# Side-chain chemistry at the interface between a minibinder and an HPr phosphocarrier

A binder for this site on the HPr-family phosphocarrier from Paenibacillus faces a mixed chemical surface. Helices expose valine, leucine and methionine side chains, while backbone polar groups and charges of both signs lie close by. Covering nonpolar surface is generally favorable, but any polar group that loses its water in the process needs a new partner.

Target sequence: MFAQTVTIQNAQGFHVRPAQLFAETAGQFGAEVHLKTGDGRTADCKSMLELMTLGIEKGAVVTIEASGDGEKEAVEALTQLVESKFGEA

Starting minibinder, 66 residues: SDEEVVEAAEELIEEFDDDDRQARALRRYLRDFREAEEEDDEFERRMYRAVVEYLIRELERRRRRR

All structures here are computed, and every outcome reflects a prediction about the interface rather than a measurement of affinity.

The starting binder meets the target through its second and third helices. On helix 2, Arg21 lies against target Arg41, Arg24 and Arg28 pair with target Glu57, and Tyr29 hydrogen-bonds to the target backbone. On helix 3, Phe43, Met47, Tyr48, Val51 and Tyr54 cover a patch that includes target Val16, Met48, Leu49, Met52 and Thr53, while binder Glu44 pairs with target Arg17. Each round applies changes to the template, meaning the best-ranked binder so far.

## Round 1: A25G and Y48T

Together, A25G in helix 2 and Y48T in helix 3 leave the ranking about level, and the template stays. Binder Ala25 only grazes target Gly55, so glycine has little to lose. Binder Tyr48 rests on target Val16 and Met52 and hydrogen-bonds to the Val16 backbone, whereas threonine scarcely reaches Val16. The salt bridge to target Arg17 also disappears. The contacts do not explain why these losses cost so little.

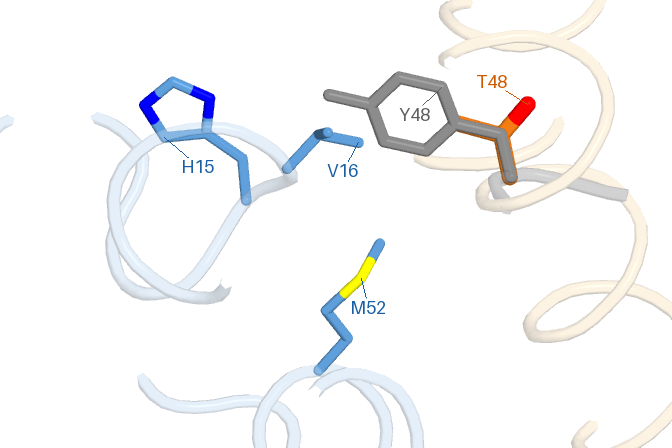
Y48T beside target His15, Val16 and Met52, with the old side chain in gray, the new one in orange and target residues in blue. Throughout, dashed lines are the polar contacts of just the one model drawn; the text follows the consensus of the predictions, so the two can differ.

## Round 2: A23V, D41E, E42D and E44P

The combination of A23V, D41E, E42D and E44P brings no appreciable predicted gain or loss and is not kept. Binder positions 23, 41 and 42 make no lasting target contact before or after. Proline at 44, near the start of helix 3, still touches target Val16 but cannot pair with Arg17, and binder Tyr48 loses its backbone hydrogen bond. New packing elsewhere, including binder Met47 against target Met52, may compensate.

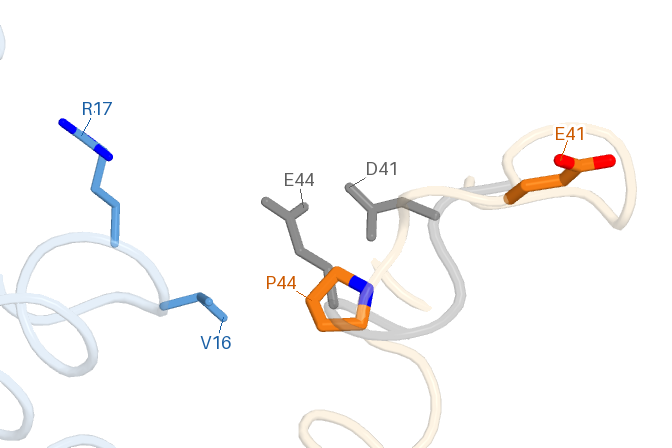
E44P and D41E, shown with target Val16 and Arg17.

## Round 3: R21A, R24V, E44L and Y48R

With R21A, R24V, E44L and Y48R, the design ranks worse and is set aside. It cannot be placed reliably on the target, so its contacts are unknown. The changes remove charges that pair with target Glu57 and Arg17 and put arginine where tyrosine covers nonpolar surface. Any of these could contribute.

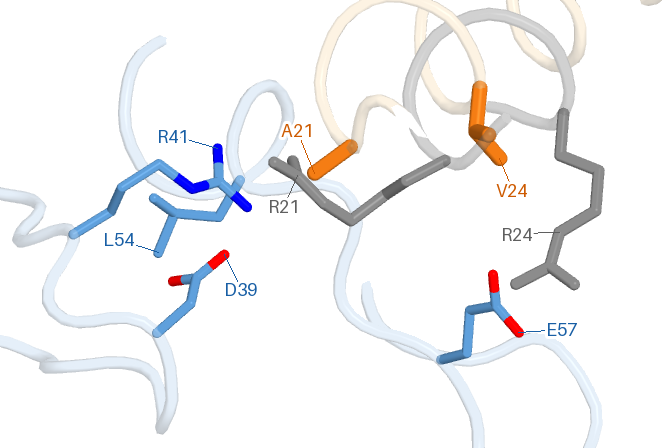
R21A and R24V, shown with target Asp39, Arg41, Leu54 and Glu57.

## Round 4: D41E

D41E alone gives a predicted loss, leaving the template as it is. Binder Asp41 sits in a loop without steady target contact, yet the variant has no dependable binding orientation. The contacts offer no explanation, and the same change is tolerated alongside others in round 2.

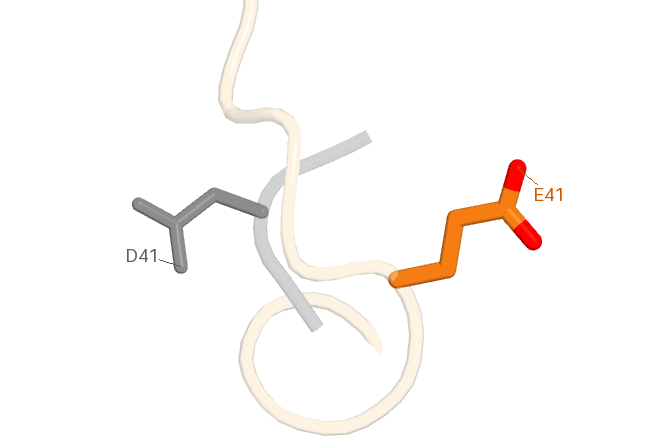
D41E laid onto the earlier design's pose, with no target residue near enough to be drawn.

## Round 5: Y29H, Y48L, Y54H and E58R

Y29H, Y48L, Y54H and E58R give a predicted gain, and this design becomes the template. Binder His29 keeps tyrosine's packing and backbone hydrogen bond with target Met52, though not the bond to Phe14. On helix 3, Leu48 retains only the packing against target Val16, His54 still rests on target Thr53, and position 58 remains out of steady contact. Binder Arg28 gains packing against target Glu57, while binder Phe43 leaves target Val16. Smaller side chains may let the helices settle more comfortably, but no single change can be credited.

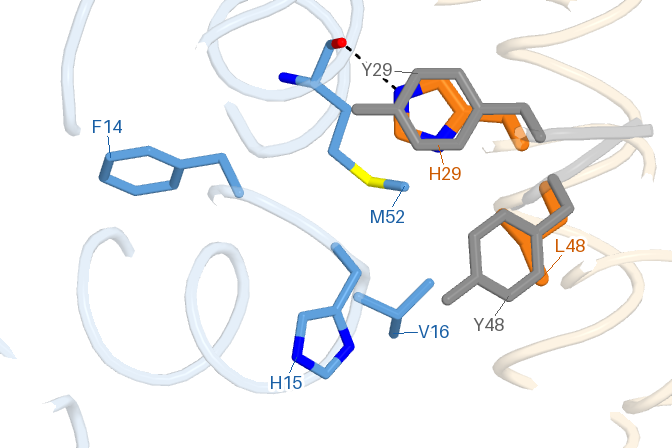
Y29H and Y48L beside target Phe14, His15, Val16 and Met52.

## Round 6: R21G and V51F

The design carrying R21G and V51F ranks far worse and is discarded. No trustworthy model of its complex emerges. In the template, binder Arg21 forms a salt bridge with target Asp39, and binder Val51 fits against target Leu49 and Met52. Glycine removes the charge and may loosen helix 2, while phenylalanine may be too bulky for valine's space. These effects cannot be separated here.

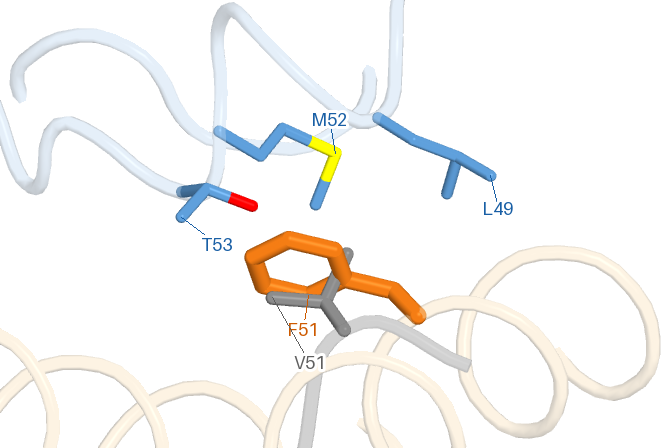
V51F beside target Leu49, Met52 and Thr53.

## Round 7: E44D

E44D ranks better and is carried forward. In the preceding template, binder Glu44 touches target Val16 but no longer pairs with Arg17. Aspartate keeps that packing and restores the salt bridge. Since the charge is unchanged, the likely advantage is geometric: a side chain shorter by one methylene seems to hold its carboxylate in a better position.

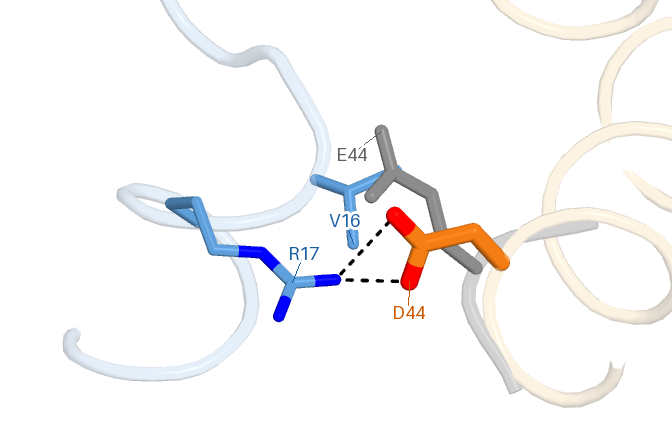
E44D beside target Val16 and Arg17.

## Round 8: H29F

A large predicted loss follows H29F, so the template keeps histidine. Phenylalanine lies against target His15 and Met52, but its ring has no polar atom to hydrogen-bond to the Met52 backbone. Packing also shifts elsewhere, with binder Met47 leaving target Leu49. A reasonable inference is that nonpolar contact cannot make up for leaving a backbone group without its partner.

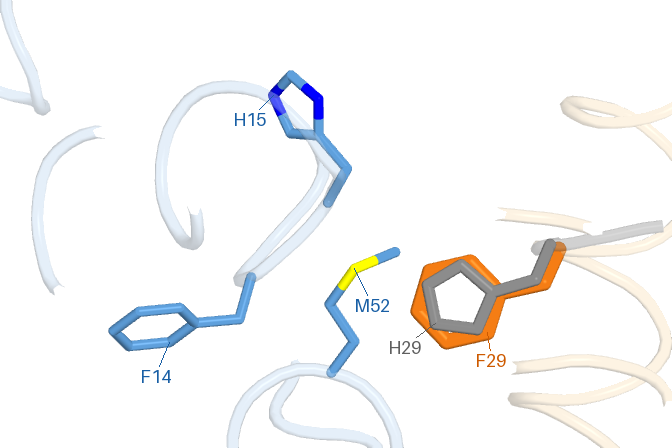
H29F beside target Phe14, His15 and Met52.

## Round 9: R31S, D44Q, H54L and R58H

Combining R31S, D44Q, H54L and R58H makes the design rank far worse, and none is retained. Neutral Gln44 on the binder still touches target Val16 but loses the salt bridge to Arg17. Binder Leu54 preserves packing with target Thr53, His58 loses arginine's faint contact there, and position 31 stays out of contact. The missing charge at 44 is a plausible cause, although it is not isolated.

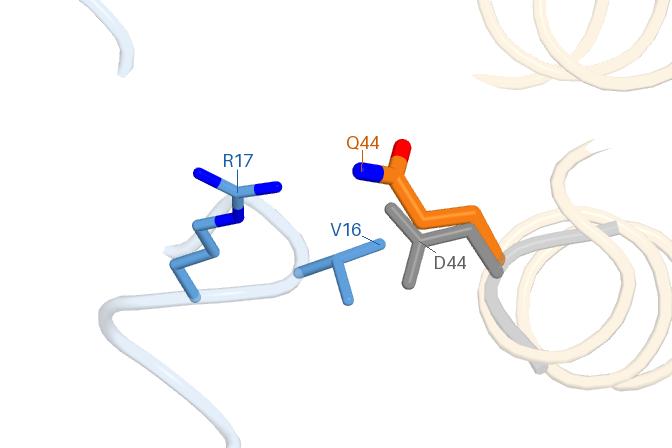
D44Q beside target Val16 and Arg17.

## Round 10: V6I, H29F, F33W and D44E

V6I, H29F, F33W and D44E produce a large predicted loss, and the template stands. Binder positions 6 and 33 do not engage the target in either form. Binder Phe29 lacks the hydrogen bond to target Met52, and binder Glu44 lacks the salt bridge to target Arg17. Both keep their packing, which is consistent with the polar interactions mattering, as in rounds 7 and 8.

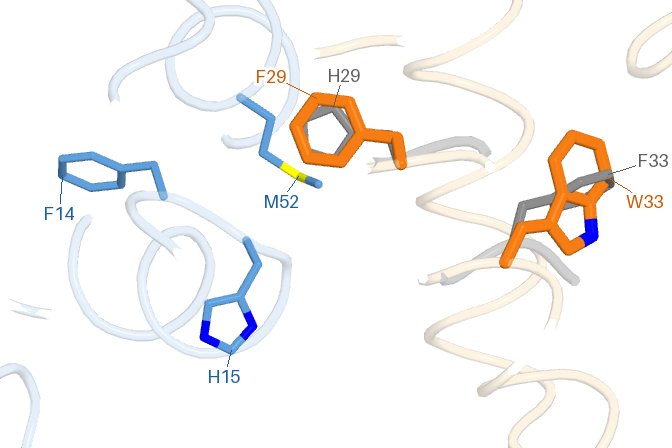
H29F and F33W, shown with target Phe14, His15 and Met52.

## Round 11: H29W and R31P

H29W paired with R31P ranks far worse and is dropped. Tryptophan keeps the backbone hydrogen bond to target Met52 and spreads over Phe14, His15 and Met52, but binder Arg28 loses its salt bridge and packing with target Glu57. Binder Pro31 makes no stable target contact, though proline within helix 2 could distort it. Either that distortion or the larger ring may be responsible, so tryptophan cannot be judged alone.

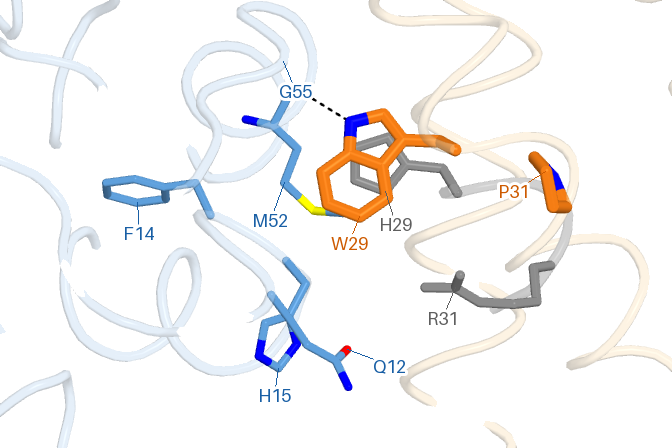
H29W and R31P, shown with target Gln12, Phe14, His15, Met52 and Gly55.

## Round 12: R21L and H29F

The result of R21L with H29F is a predicted loss, and neither enters the template. Leucine removes a like-charge approach to target Arg41, but gives up the salt bridge to Asp39 and only brushes Glu57. Binder Phe29 again lacks the backbone hydrogen bond. Because H29F alone causes a large loss, this round does not show that R21L is harmful.

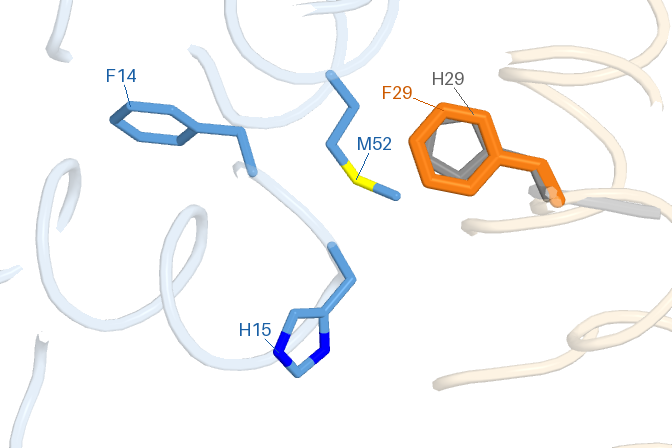
H29F, shown with target Phe14, His15 and Met52.

## Round 13: F43L

On its own, F43L ranks worse, so phenylalanine stays. Binder Phe43, early in helix 3, lies against target Gln20 and Met48, whereas leucine holds no lasting contact. Nonpolar character is evidently not enough, and the reach and broad face of the ring probably matter.

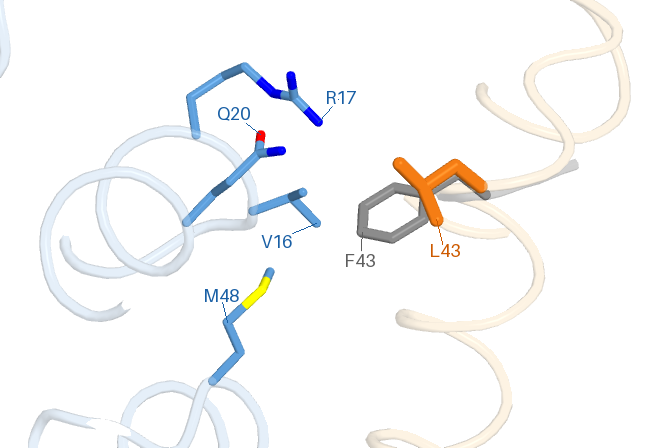
F43L beside target Val16, Arg17, Gln20 and Met48.

## Round 14: A25L and R64A

With A25L and R64A, the design ranks better and becomes the template. Where alanine only grazes target Gly55, binder Leu25 reaches from helix 2 to pack against target Thr53 and Gly55. Binder Arg58 also settles onto target Thr53, although binder Arg21 and Arg28 lose some packing. Position 64 has no steady contact in either form, so filling space at 25 is the likelier source of the predicted gain, though the changes are not tested separately.

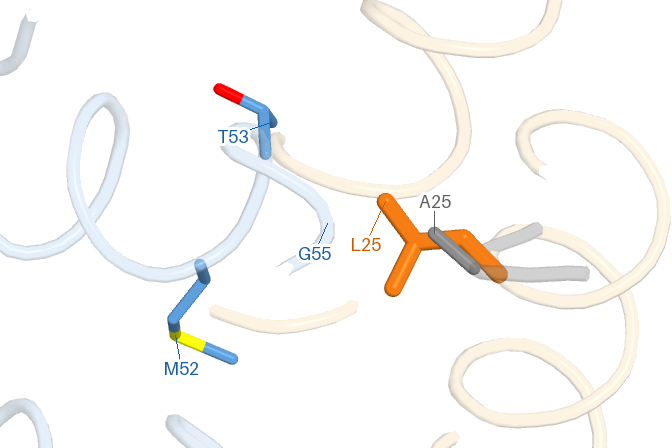
A25L beside target Met52, Thr53 and Gly55.

## Round 15: L25P and L48F

L25P and L48F bring a large predicted loss and are rejected. The variant's position on the target is too uncertain to assign contacts. Proline replaces the leucine that covers target Thr53 and Gly55 and, lacking a backbone NH, may disrupt helix 2. Phenylalanine might crowd target Val16, although earlier templates accommodate tyrosine at the same position.

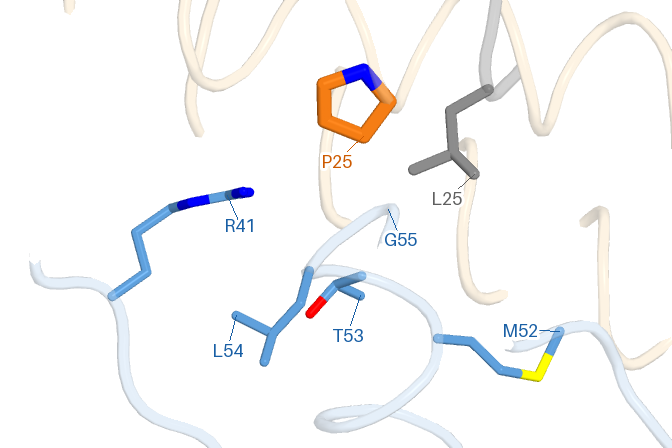
L25P beside target Arg41, Met52, Thr53, Leu54 and Gly55.

## Round 16: D44E

Applied alone, D44E ranks worse, and the template retains aspartate. The longer side chain exchanges the salt bridge with target Arg17 for packing against Val16. This mirrors round 7 and strengthens the inference that, in these templates, the placement of the charge matters.

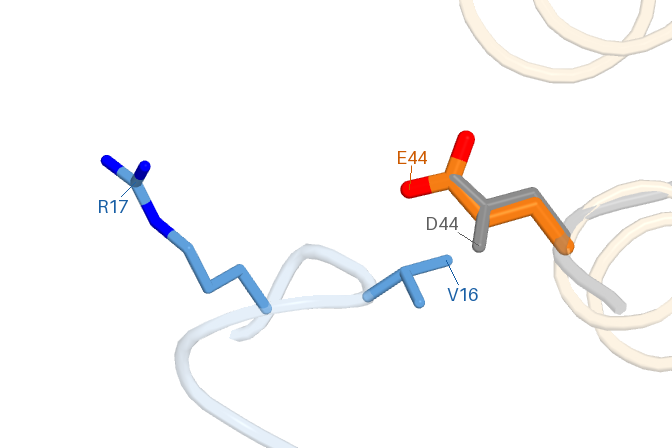
D44E beside target Val16 and Arg17.

## Round 17: R58S

R58S leaves the ranking essentially unchanged and is not adopted. Binder Arg58 lies against target Thr53 and hydrogen-bonds to its side chain and backbone. Serine does neither, and binder Leu55 also loses its contact there, while binder Arg21 regains packing against target Arg41. Arginine's interactions may only just repay the cost of immobilizing and desolvating a long, charged side chain.

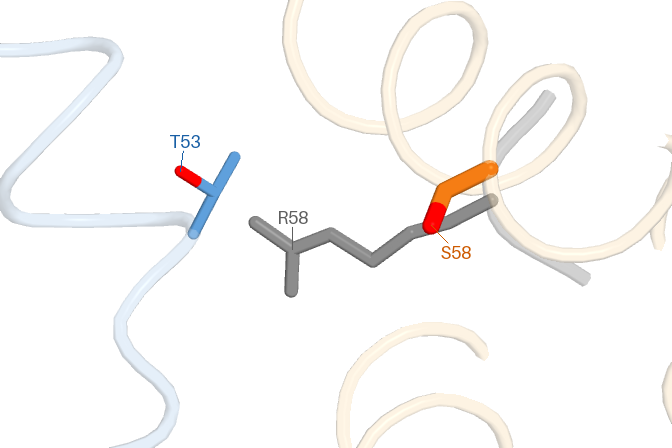
R58S beside target Thr53.

## The final design and what the target favors

The best design overall comes from round 14. It carries A25L, Y29H, E44D, Y48L, Y54H, E58R and R64A, ranks far better than the start, and has a confidently predicted interface.

Final sequence: SDEEVVEAAEELIEEFDDDDRQARLLRRHLRDFREAEEEDDEFDRRMLRAVVEHLIRRLERRRARR

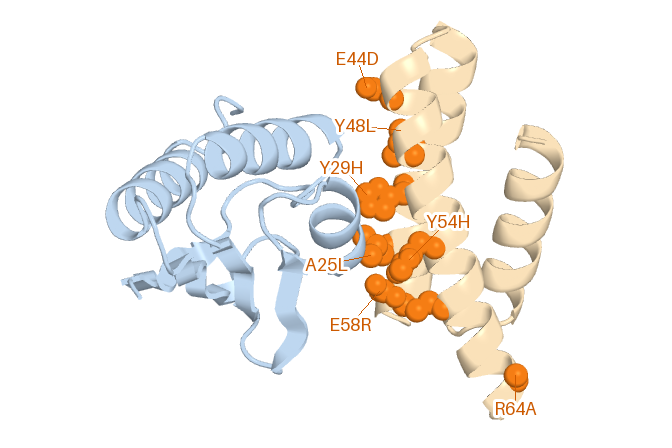
The final complex, with the target in pale blue, the binder in pale orange and side chains that differ from the start as orange spheres.

The predictions favor a nonpolar center with precisely placed polar partners. Single changes give the clearest evidence at three binder positions: histidine at 29 to hydrogen-bond to the backbone of target Met52, aspartate at 44 to pair with target Arg17, and phenylalanine at 43 to reach target Gln20 and Met48.

Support for the rest is less direct. Binder Met47, Leu48 and Val51 cover target Val16, Met48, Leu49 and Met52 between them, while binder Leu25, His54 and Leu55 gather around target Thr53. Binder Arg21 and Arg24 supply positive charge opposite target Asp39 and Glu57. Position 58 accepts serine despite arginine's modelled hydrogen bonds.

In the later templates, the predictions disfavor phenylalanine at 29, glutamate at 44 and leucine at 43. Combined changes also argue, less firmly, against proline within helix 2 and a bulky ring at 51. Overall, they favor intact helices whose nonpolar side chains fit the patch while leaving the target's Met52 backbone and Arg17 with polar partners.